# A minibinder against the helical face of an Acidobacteriota toxin

An asparagine, able both to donate and to accept hydrogen bonds, lay just a helical turn from a patch of leucines on the target, a toxin from Acidobacteriota. Acidic residues bordered this mixed polar and nonpolar site, which was approached with a 94-residue minibinder. All structures and binding outcomes described here came from computational prediction, and none was tested experimentally.

Target sequence: MAKYIITAQAEKDIDEILIYIATDNLDAALVFNNRLTDLFEMLADNTQAGRERPELKEELRSFPEDNYLIFYRLWGGKVAIVRVLYAARDLDELFA

Starting binder sequence: MKDLKKYIKKYYEKHGLKFMDDEFMDKLADDDFFDEVVAAAKLEDEGLENPTEEQIKKAKEKLKKDPGDPLYQKARRRRKVLESHYDMVKAANQ

The predicted pose of the binder on its target:
């Protein structure tokens, strides 16, 4: 049984990021895919590791990875990865 | 799961497929063969070196029942990246 889930929107976020990186550097995209996977497993084992983000949405947490933020929450006792977004992005409208 | 790339590469090379050529990409896009490759890689990651065809077949059926398996999800993301890159390179050469 999986230690975490990835929402449909987070899957789209990840796909777009990986494809963007791969346009410039295929190997970098593949490395990033591995790093994200390891990070999601770490968050599943350490649910409190991310910064609480109540200014964006209740029960939301974020964790940084390179120039990106991993947004997650607890759902049914498991970590749900809800968004993966470029860190410099204006976040207020995305979590309205 | 550290060695997923290594085991996947090993399995394609075992079948005579050169990374990212047309034949490799055709096989990558074949869902049944893709599932076979991931199942084989999963068995080797779990410590079973050189799994048999029967062991791989059994693991493949188990994998299909768990689309949320992290290794399977990681491999599917890898496939999408490789396919996108291949399409970009192919378009640039036209």
């Amino acid at each position: 049984m999986a230690k975490y889930i990835i929402t449909a929107q987070a899957e789209k976020d990840i796909d777009e990021i990986l494809i963007y990186i791969a346009t410039d550097n295929l190997d970098a995209a593949l490395v990033f895919n591995n790093r994200l996977t390891d990070l999601f497993e770490m968050l599943a084992d350490n649910t409190q590791a991310g910064r609480e983000r109540p200014e964006l949405k209740e029960e939301l947490r974020s964790f940084p990875e390179d120039n990106y933020l991993i947004f997650y929450r607890l759902w049914g006792g498991k970590v749900a990865i809800v968004r993966v977004l470029y860190a410099a992005r204006d976040l207020d409208e995305l979590f309205a | 799961m550290k060695d997923l790339k290594k085991y996947i590469k090993k399995y394609y090379e075992k079948h005579g497929l050169k990374f990212m050529d047309d034949e490799f990409m055709d096989k990558l896009a074949d869902d049944d063969f893709f599932d076979e490759v991931v199942a084989a890689a999963k068995l080797e990651d779990e410590g079973l070196e050189n799994p048999t065809e029967e062991q791989i077949k059994k693991a493949k059926e188990k994998l299909k029942k768990d689309p949320g398996d992290p290794l399977y999800q990681k491999a599917r993301r890898r496939r999408k990246v490789l396919e996108s890159h291949y399409d970009m390179v192919k378009a640039a050469n036209q």

The starting binder met the target mainly through its fifth helix. Each mutant was built from, and compared with, the baseline, meaning the best design up to that point.

## Helix 5 and the N terminus

The first mutant carried Val81Thr, at a binder position that packed against the target's Leu18 and Leu30. Predicted affinity fell sharply. The complex could no longer be modelled with confidence. Threonine has nearly the shape of valine but replaces a methyl group with a hydroxyl, which was probably costly to bury between leucines.

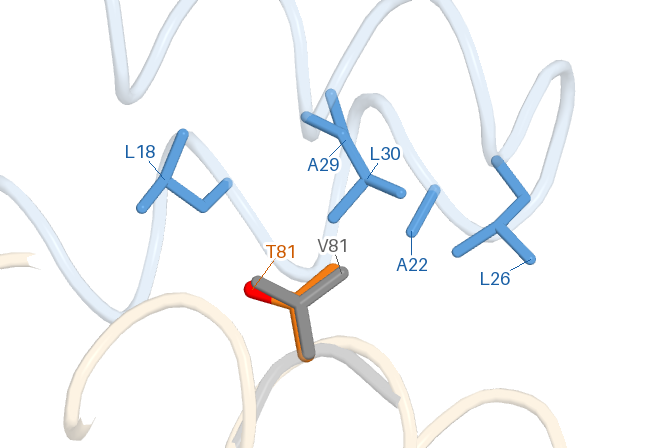
Val81Thr, overlaid on the baseline pose near target Leu18, Leu26 and Leu30, with the old side chain in gray, the new one in orange and target residues in blue. Here and below, any dashes link polar atoms that lie close in one sampled model; the text counts only contacts that most of the models share.

Lys80Glu reversed the charge of a binder residue that formed a salt bridge with the target's Asp15. The edit was predicted to be very harmful, and no reliable binding mode emerged. A glutamate here would give up the ion pair and put like charges side by side, a likely cause of the loss.

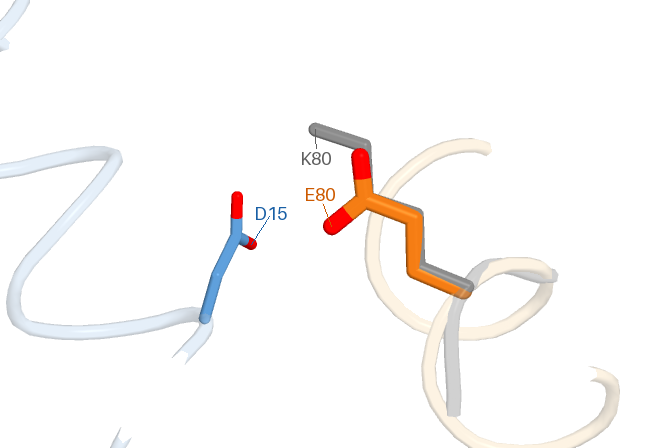
Lys80Glu, superimposed on the baseline pose, with target Asp15.

At the binder's N terminus, Met1Tyr replaced a residue that only grazed the target's Thr37 and Glu41. Predicted binding was essentially unchanged. The tyrosine brushed Glu41 alone, while farther away binder Lys80 gained packing against Asp15. The chain end was presumably too peripheral for an aromatic ring to add much, and the edit was not kept.

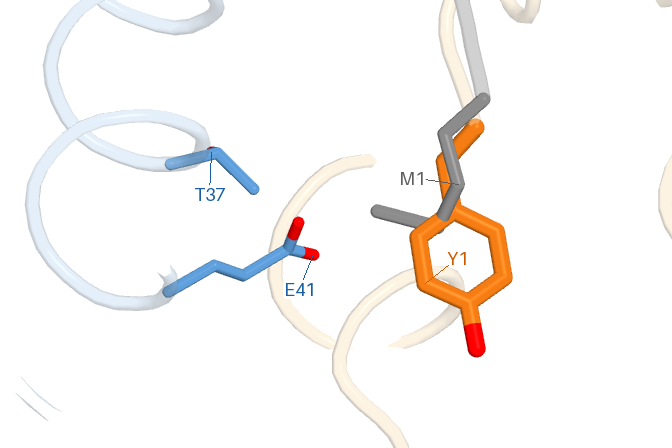
Met1Tyr beside target Thr37 and Glu41.

Arg77Asn shortened a binder side chain that lay against the target's Leu18 and hydrogen-bonded to Asn33 and Thr37. The modelled interaction became much weaker, and the binder's placement was uncertain. Asparagine can also form hydrogen bonds, but it probably lacked the length to span both the leucine and these polar partners.

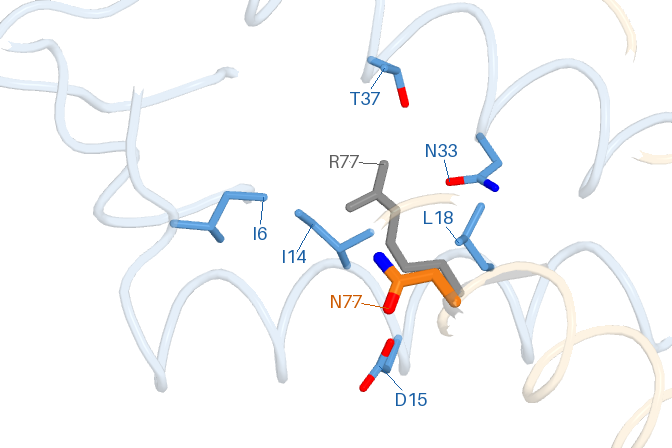
Arg77Asn, placed on the baseline pose among target residues including Leu18, Asn33 and Thr37.

The next mutant combined Arg78Val and Lys80Arg. Binder Arg78 had made only glancing contact with the target's Leu30 and Asn33, whereas Lys80 paired with Asp15. Predicted binding was reduced, with no dependable model of the complex. Valine's branched side chain is poorly suited to a helix, and arginine keeps lysine's charge but changes its geometry. Either could have contributed, and the two effects could not be separated.

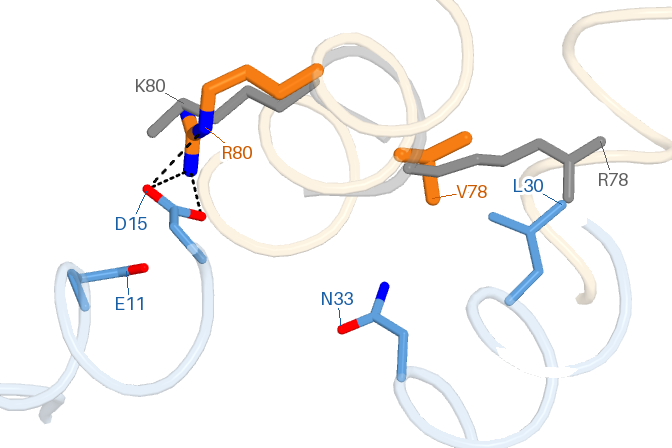
Arg78Val and Lys80Arg with target Glu11, Asp15, Leu30 and Asn33.

## Helix 3 and the region facing Asn33

Val38Ala trimmed a residue in the binder's third helix that had no persistent contact with the target. Predicted affinity rose, and this mutant became the baseline. Ala38 also stayed clear of the target, but binder Arg76 gained salt bridges to the target's Glu11 and Asp15, and Lys80 packed against Asp15. The effect appeared to be indirect, perhaps through a small change in how the binder's helices settled together.

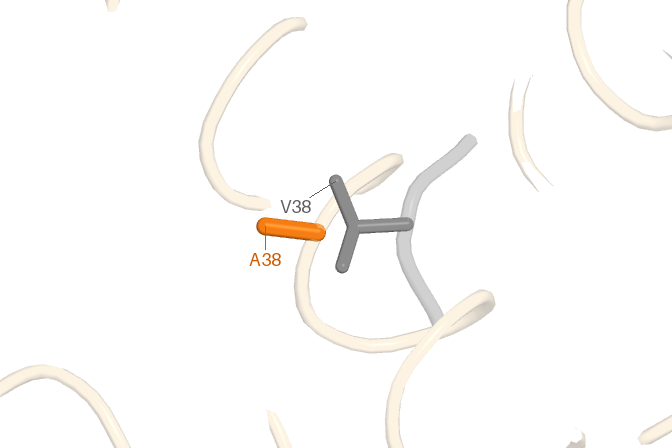
Val38Ala, with no target residue near enough to be shown.

Lys74Glu altered a binder residue that made a backbone hydrogen bond to the target's Asn33, hydrogen-bonded to Asn34 and rested against Asn34 and Thr37. It was predicted to diminish binding greatly, and the model gave no trustworthy arrangement of the two chains. Because those partners were all uncharged, the known contacts offered no simple reason for such a response to charge reversal.

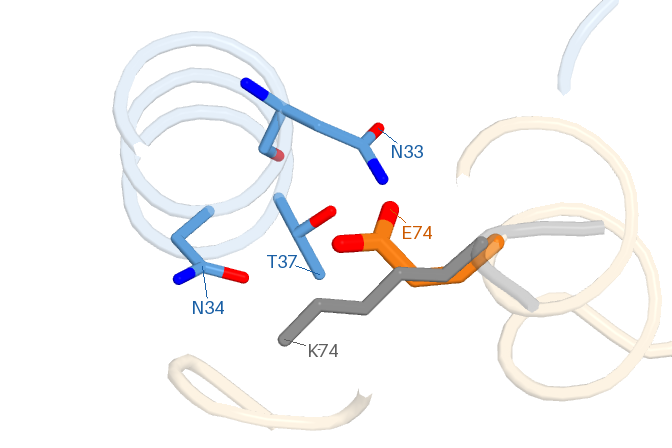
Lys74Glu, overlaid on the baseline pose, with target Asn33, Asn34 and Thr37.

Lys74Glu was then paired with Arg78Met, which replaced the binder arginine that skimmed the target's Leu30 and Asn33. The modelled interaction grew stronger, and both edits entered the baseline. Glu74 kept the backbone hydrogen bond to Asn33, hydrogen-bonded to Asn34 and Thr37, and lay against each of these residues. Met78 packed onto Leu30. Elsewhere, binder Lys5 formed a salt bridge with Asp27 and leaned on Leu30, and Met1 made a backbone hydrogen bond to Asn34. The salt bridges from binder Arg76 to Glu11 and Asp15, and from Arg77 to Glu11, were lost.

Arg78Met thus turned an unfavorable background into a favorable one, possibly because a flexible, nonpolar side chain suited Leu30 and steadied the neighboring polar contacts. It was not tested alone, so whether Glu74 added anything remained unknown.

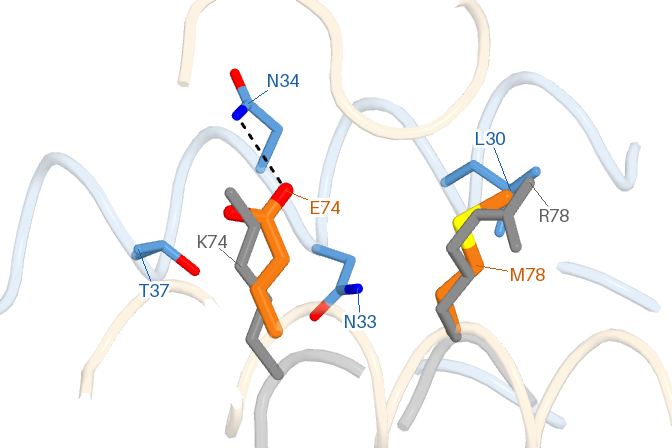
Lys74Glu and Arg78Met with target Leu30, Asn33, Asn34 and Thr37.

Arg77Met returned to the binder arginine that reached across the target's Leu18 to Asn33 and Thr37. Predicted affinity dropped steeply, and a well-defined complex was not obtained. Methionine could offer the leucine a long nonpolar chain but had no equivalent of the guanidinium group. Taken with the asparagine mutant, this suggested that neither polarity nor length was sufficient by itself.

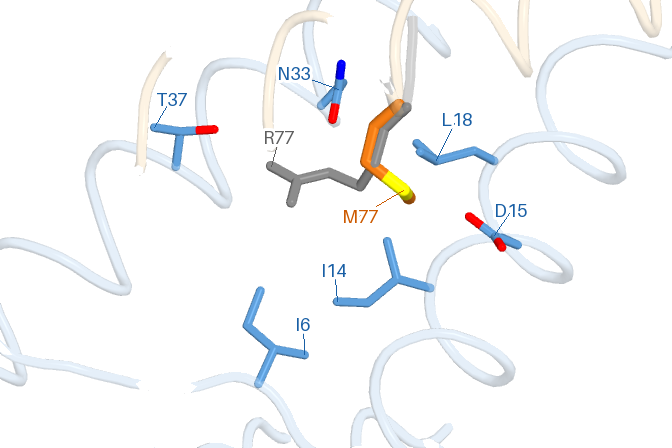
Arg77Met, laid over the baseline pose near target Leu18, Asn33 and Thr37.

## Binder loops and the leucine patch

Gly68Asn added a side chain in the loop preceding the binder's fifth helix, where the glycine had no lasting target contact. The edit was predicted to be severely harmful, leaving the docking unresolved. Interface contacts did not explain this. The loop may have needed glycine's backbone freedom to position the helix.

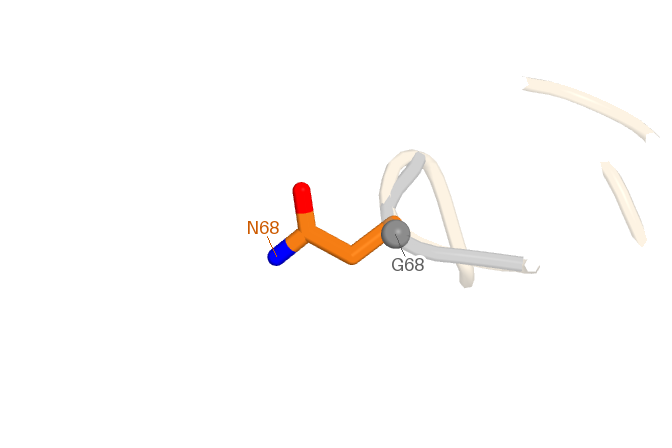
Gly68Asn on the baseline pose, with no target residue within drawing range.

Val81Thr was next combined with Ser84Ala. In the baseline, binder Val81 sat against the target's Leu18 and Leu30, and Ser84 against Ile19. Together the edits were predicted to be harmless, though without benefit, and neither was retained. Thr81 and Ala84 kept the same packing partners. Binder Met20 gained contact with Leu26, while Glu74 stopped packing against Asn33. Either Ala84 or the edits already adopted might have made the threonine tolerable.

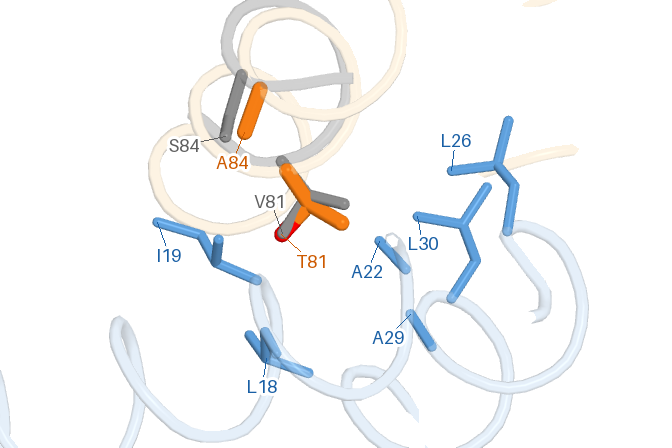
Val81Thr and Ser84Ala with target residues including Leu18, Ile19 and Leu30.

The following mutant carried Val81Thr alone on the same baseline, again replacing the valine that faced the target's Leu18 and Leu30. Predicted binding was greatly reduced, and no credible binding mode remained. This comparison pointed to Ser84Ala as the compensating edit in the preceding mutant. Alanine favors helices and suits a nonpolar neighbor such as Ile19, so it may have offset the cost of a hydroxyl at position 81.

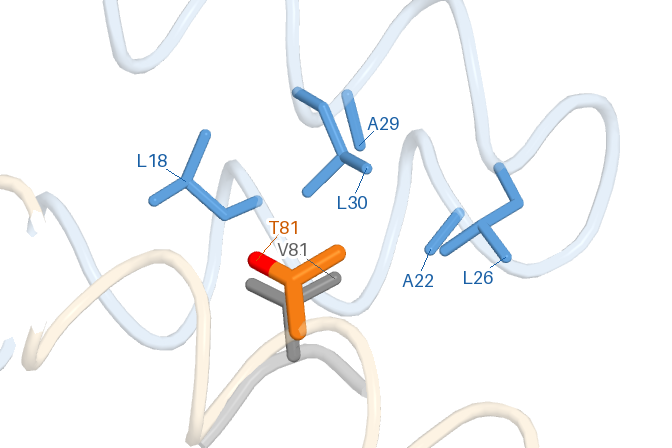
Val81Thr, superimposed on the baseline pose near target Leu18, Leu26 and Leu30.

Glu49Asp, in a binder loop, was introduced with Val89Lys, toward the end of the fifth helix. Neither original residue engaged the target consistently. Predicted affinity stayed about level, and the baseline was left as it was. The new side chains likewise found no stable partners, although binder Arg77 gained packing against the target's Asn33. Both positions seemed to lie outside the working interface.

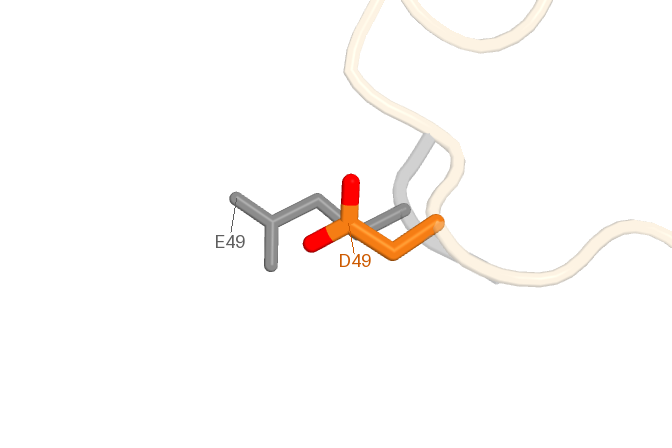
Glu49Asp, with no target residue close enough to appear.

Glu49Asp was also examined by itself, shortening the same loop residue away from the interface. The modelled interaction was neither appreciably stronger nor weaker, and the edit was set aside. Asp49 preserved the negative charge and stayed off the target, which suggested that Val89Lys had also had little effect in the pair.

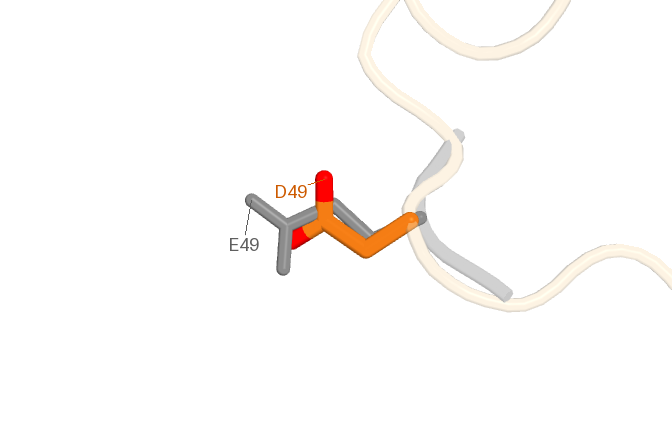
Glu49Asp alone, in a view containing no target residues.

## The acidic edge and helix 3

Arg77Glu placed an acid at the binder position that contacted the target's Leu18, Asn33 and Thr37. It was predicted to diminish binding drastically, and the chains could not be docked with confidence. Glutamate is shorter than arginine, cannot donate the same hydrogen bonds and would bring negative charge near the target's Asp15. The asparagine, methionine and glutamate results all fitted a need for a long side chain ending in a positively charged hydrogen-bond donor.

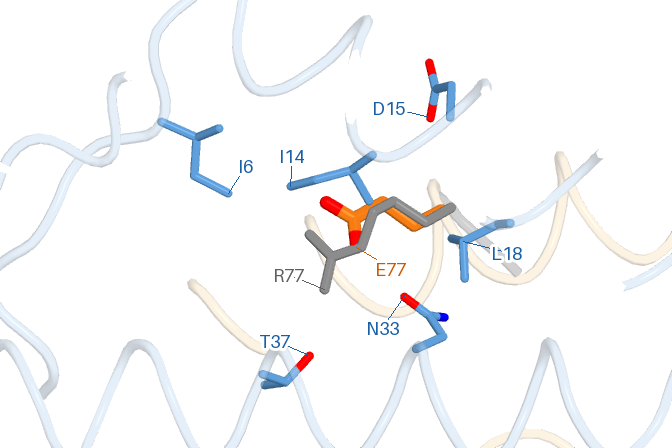
Arg77Glu, placed on the baseline pose with target residues including Asp15, Leu18, Asn33 and Thr37.

Gln73Arg enlarged a binder residue that lightly touched the target's Tyr4, Ile6 and Glu11. Predicted affinity fell substantially. Arg73 nevertheless packed against Ile6 and Glu11 and formed a salt bridge with Glu11, while binder Arg77 gained salt bridges to Glu11 and Asp15 and contact with Ile14. On the other side, binder Pro70 lost contact with Glu41, and Glu74 lost its packing against Asn33 and its hydrogen bond to Thr37. The helix may have been drawn toward the acidic edge at the expense of more valuable interactions.

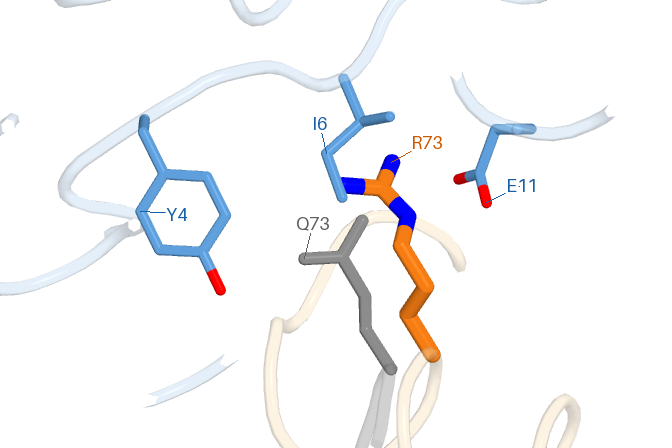
Gln73Arg with target Tyr4, Ile6 and Glu11.

Val37Gly removed a side chain from the binder's third helix, next to Ala38, at a position with no sustained target contact. The edit was predicted to be helpful and was adopted. Gly37 made no regular contact either, so the interface did not account for the gain. Glycine usually destabilizes helices, but less bulk here may have let the binder's fold adjust favorably.

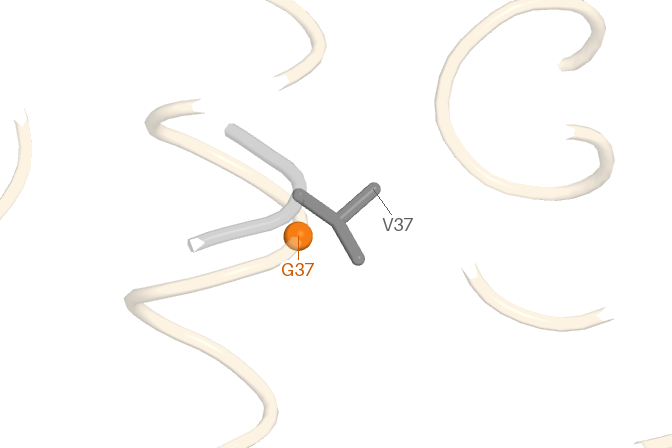
Val37Gly, with no target residue near enough to be drawn.

## The interface as a whole

The best design carried Val37Gly, Val38Ala, Lys74Glu and Arg78Met. Its predicted binding was far better than that of the starting binder, and its interface was modelled with confidence.

Final binder sequence: MKDLKKYIKKYYEKHGLKFMDDEFMDKLADDDFFDEGAAAAKLEDEGLENPTEEQIKKAKEKLKKDPGDPLYQEARRMRKVLESHYDMVKAANQ

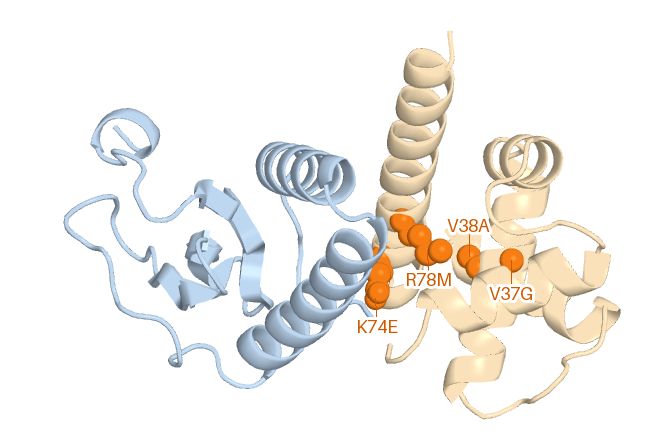
The final complex, with the target in pale blue, the binder in pale orange and the side chains that differ from the start as orange spheres.

The predictions favored a binder helix with arginine at position 77, lying on the target's Leu18 and hydrogen-bonding to Asn33 and Thr37. They also favored lysine at 80 opposite Asp15, a nonpolar valine at 81 against Leu18, and methionine at 78 against Leu30. Glutamate at 74 engaged Asn33, Asn34 and Thr37, but was favorable only in the company of Met78. Binder Ser84 rested on Ile19, and alanine there appeared able to compensate for a weakened neighbor. Completing the interface, though never varied, were binder Lys5 at Asp27 and Leu30, Pro70 at Tyr4 and Glu41, Leu82 and His85 at Leu26, and Met88 at Thr23.

Away from the target, the predictions preferred small residues at binder positions 37 and 38 and glycine at 68. They argued against replacing Arg77, putting an acid at 80, introducing threonine at 81 without compensation, or using arginine at 73 to gain salt bridges while loosening the contacts around the target's Asn33 and Thr37.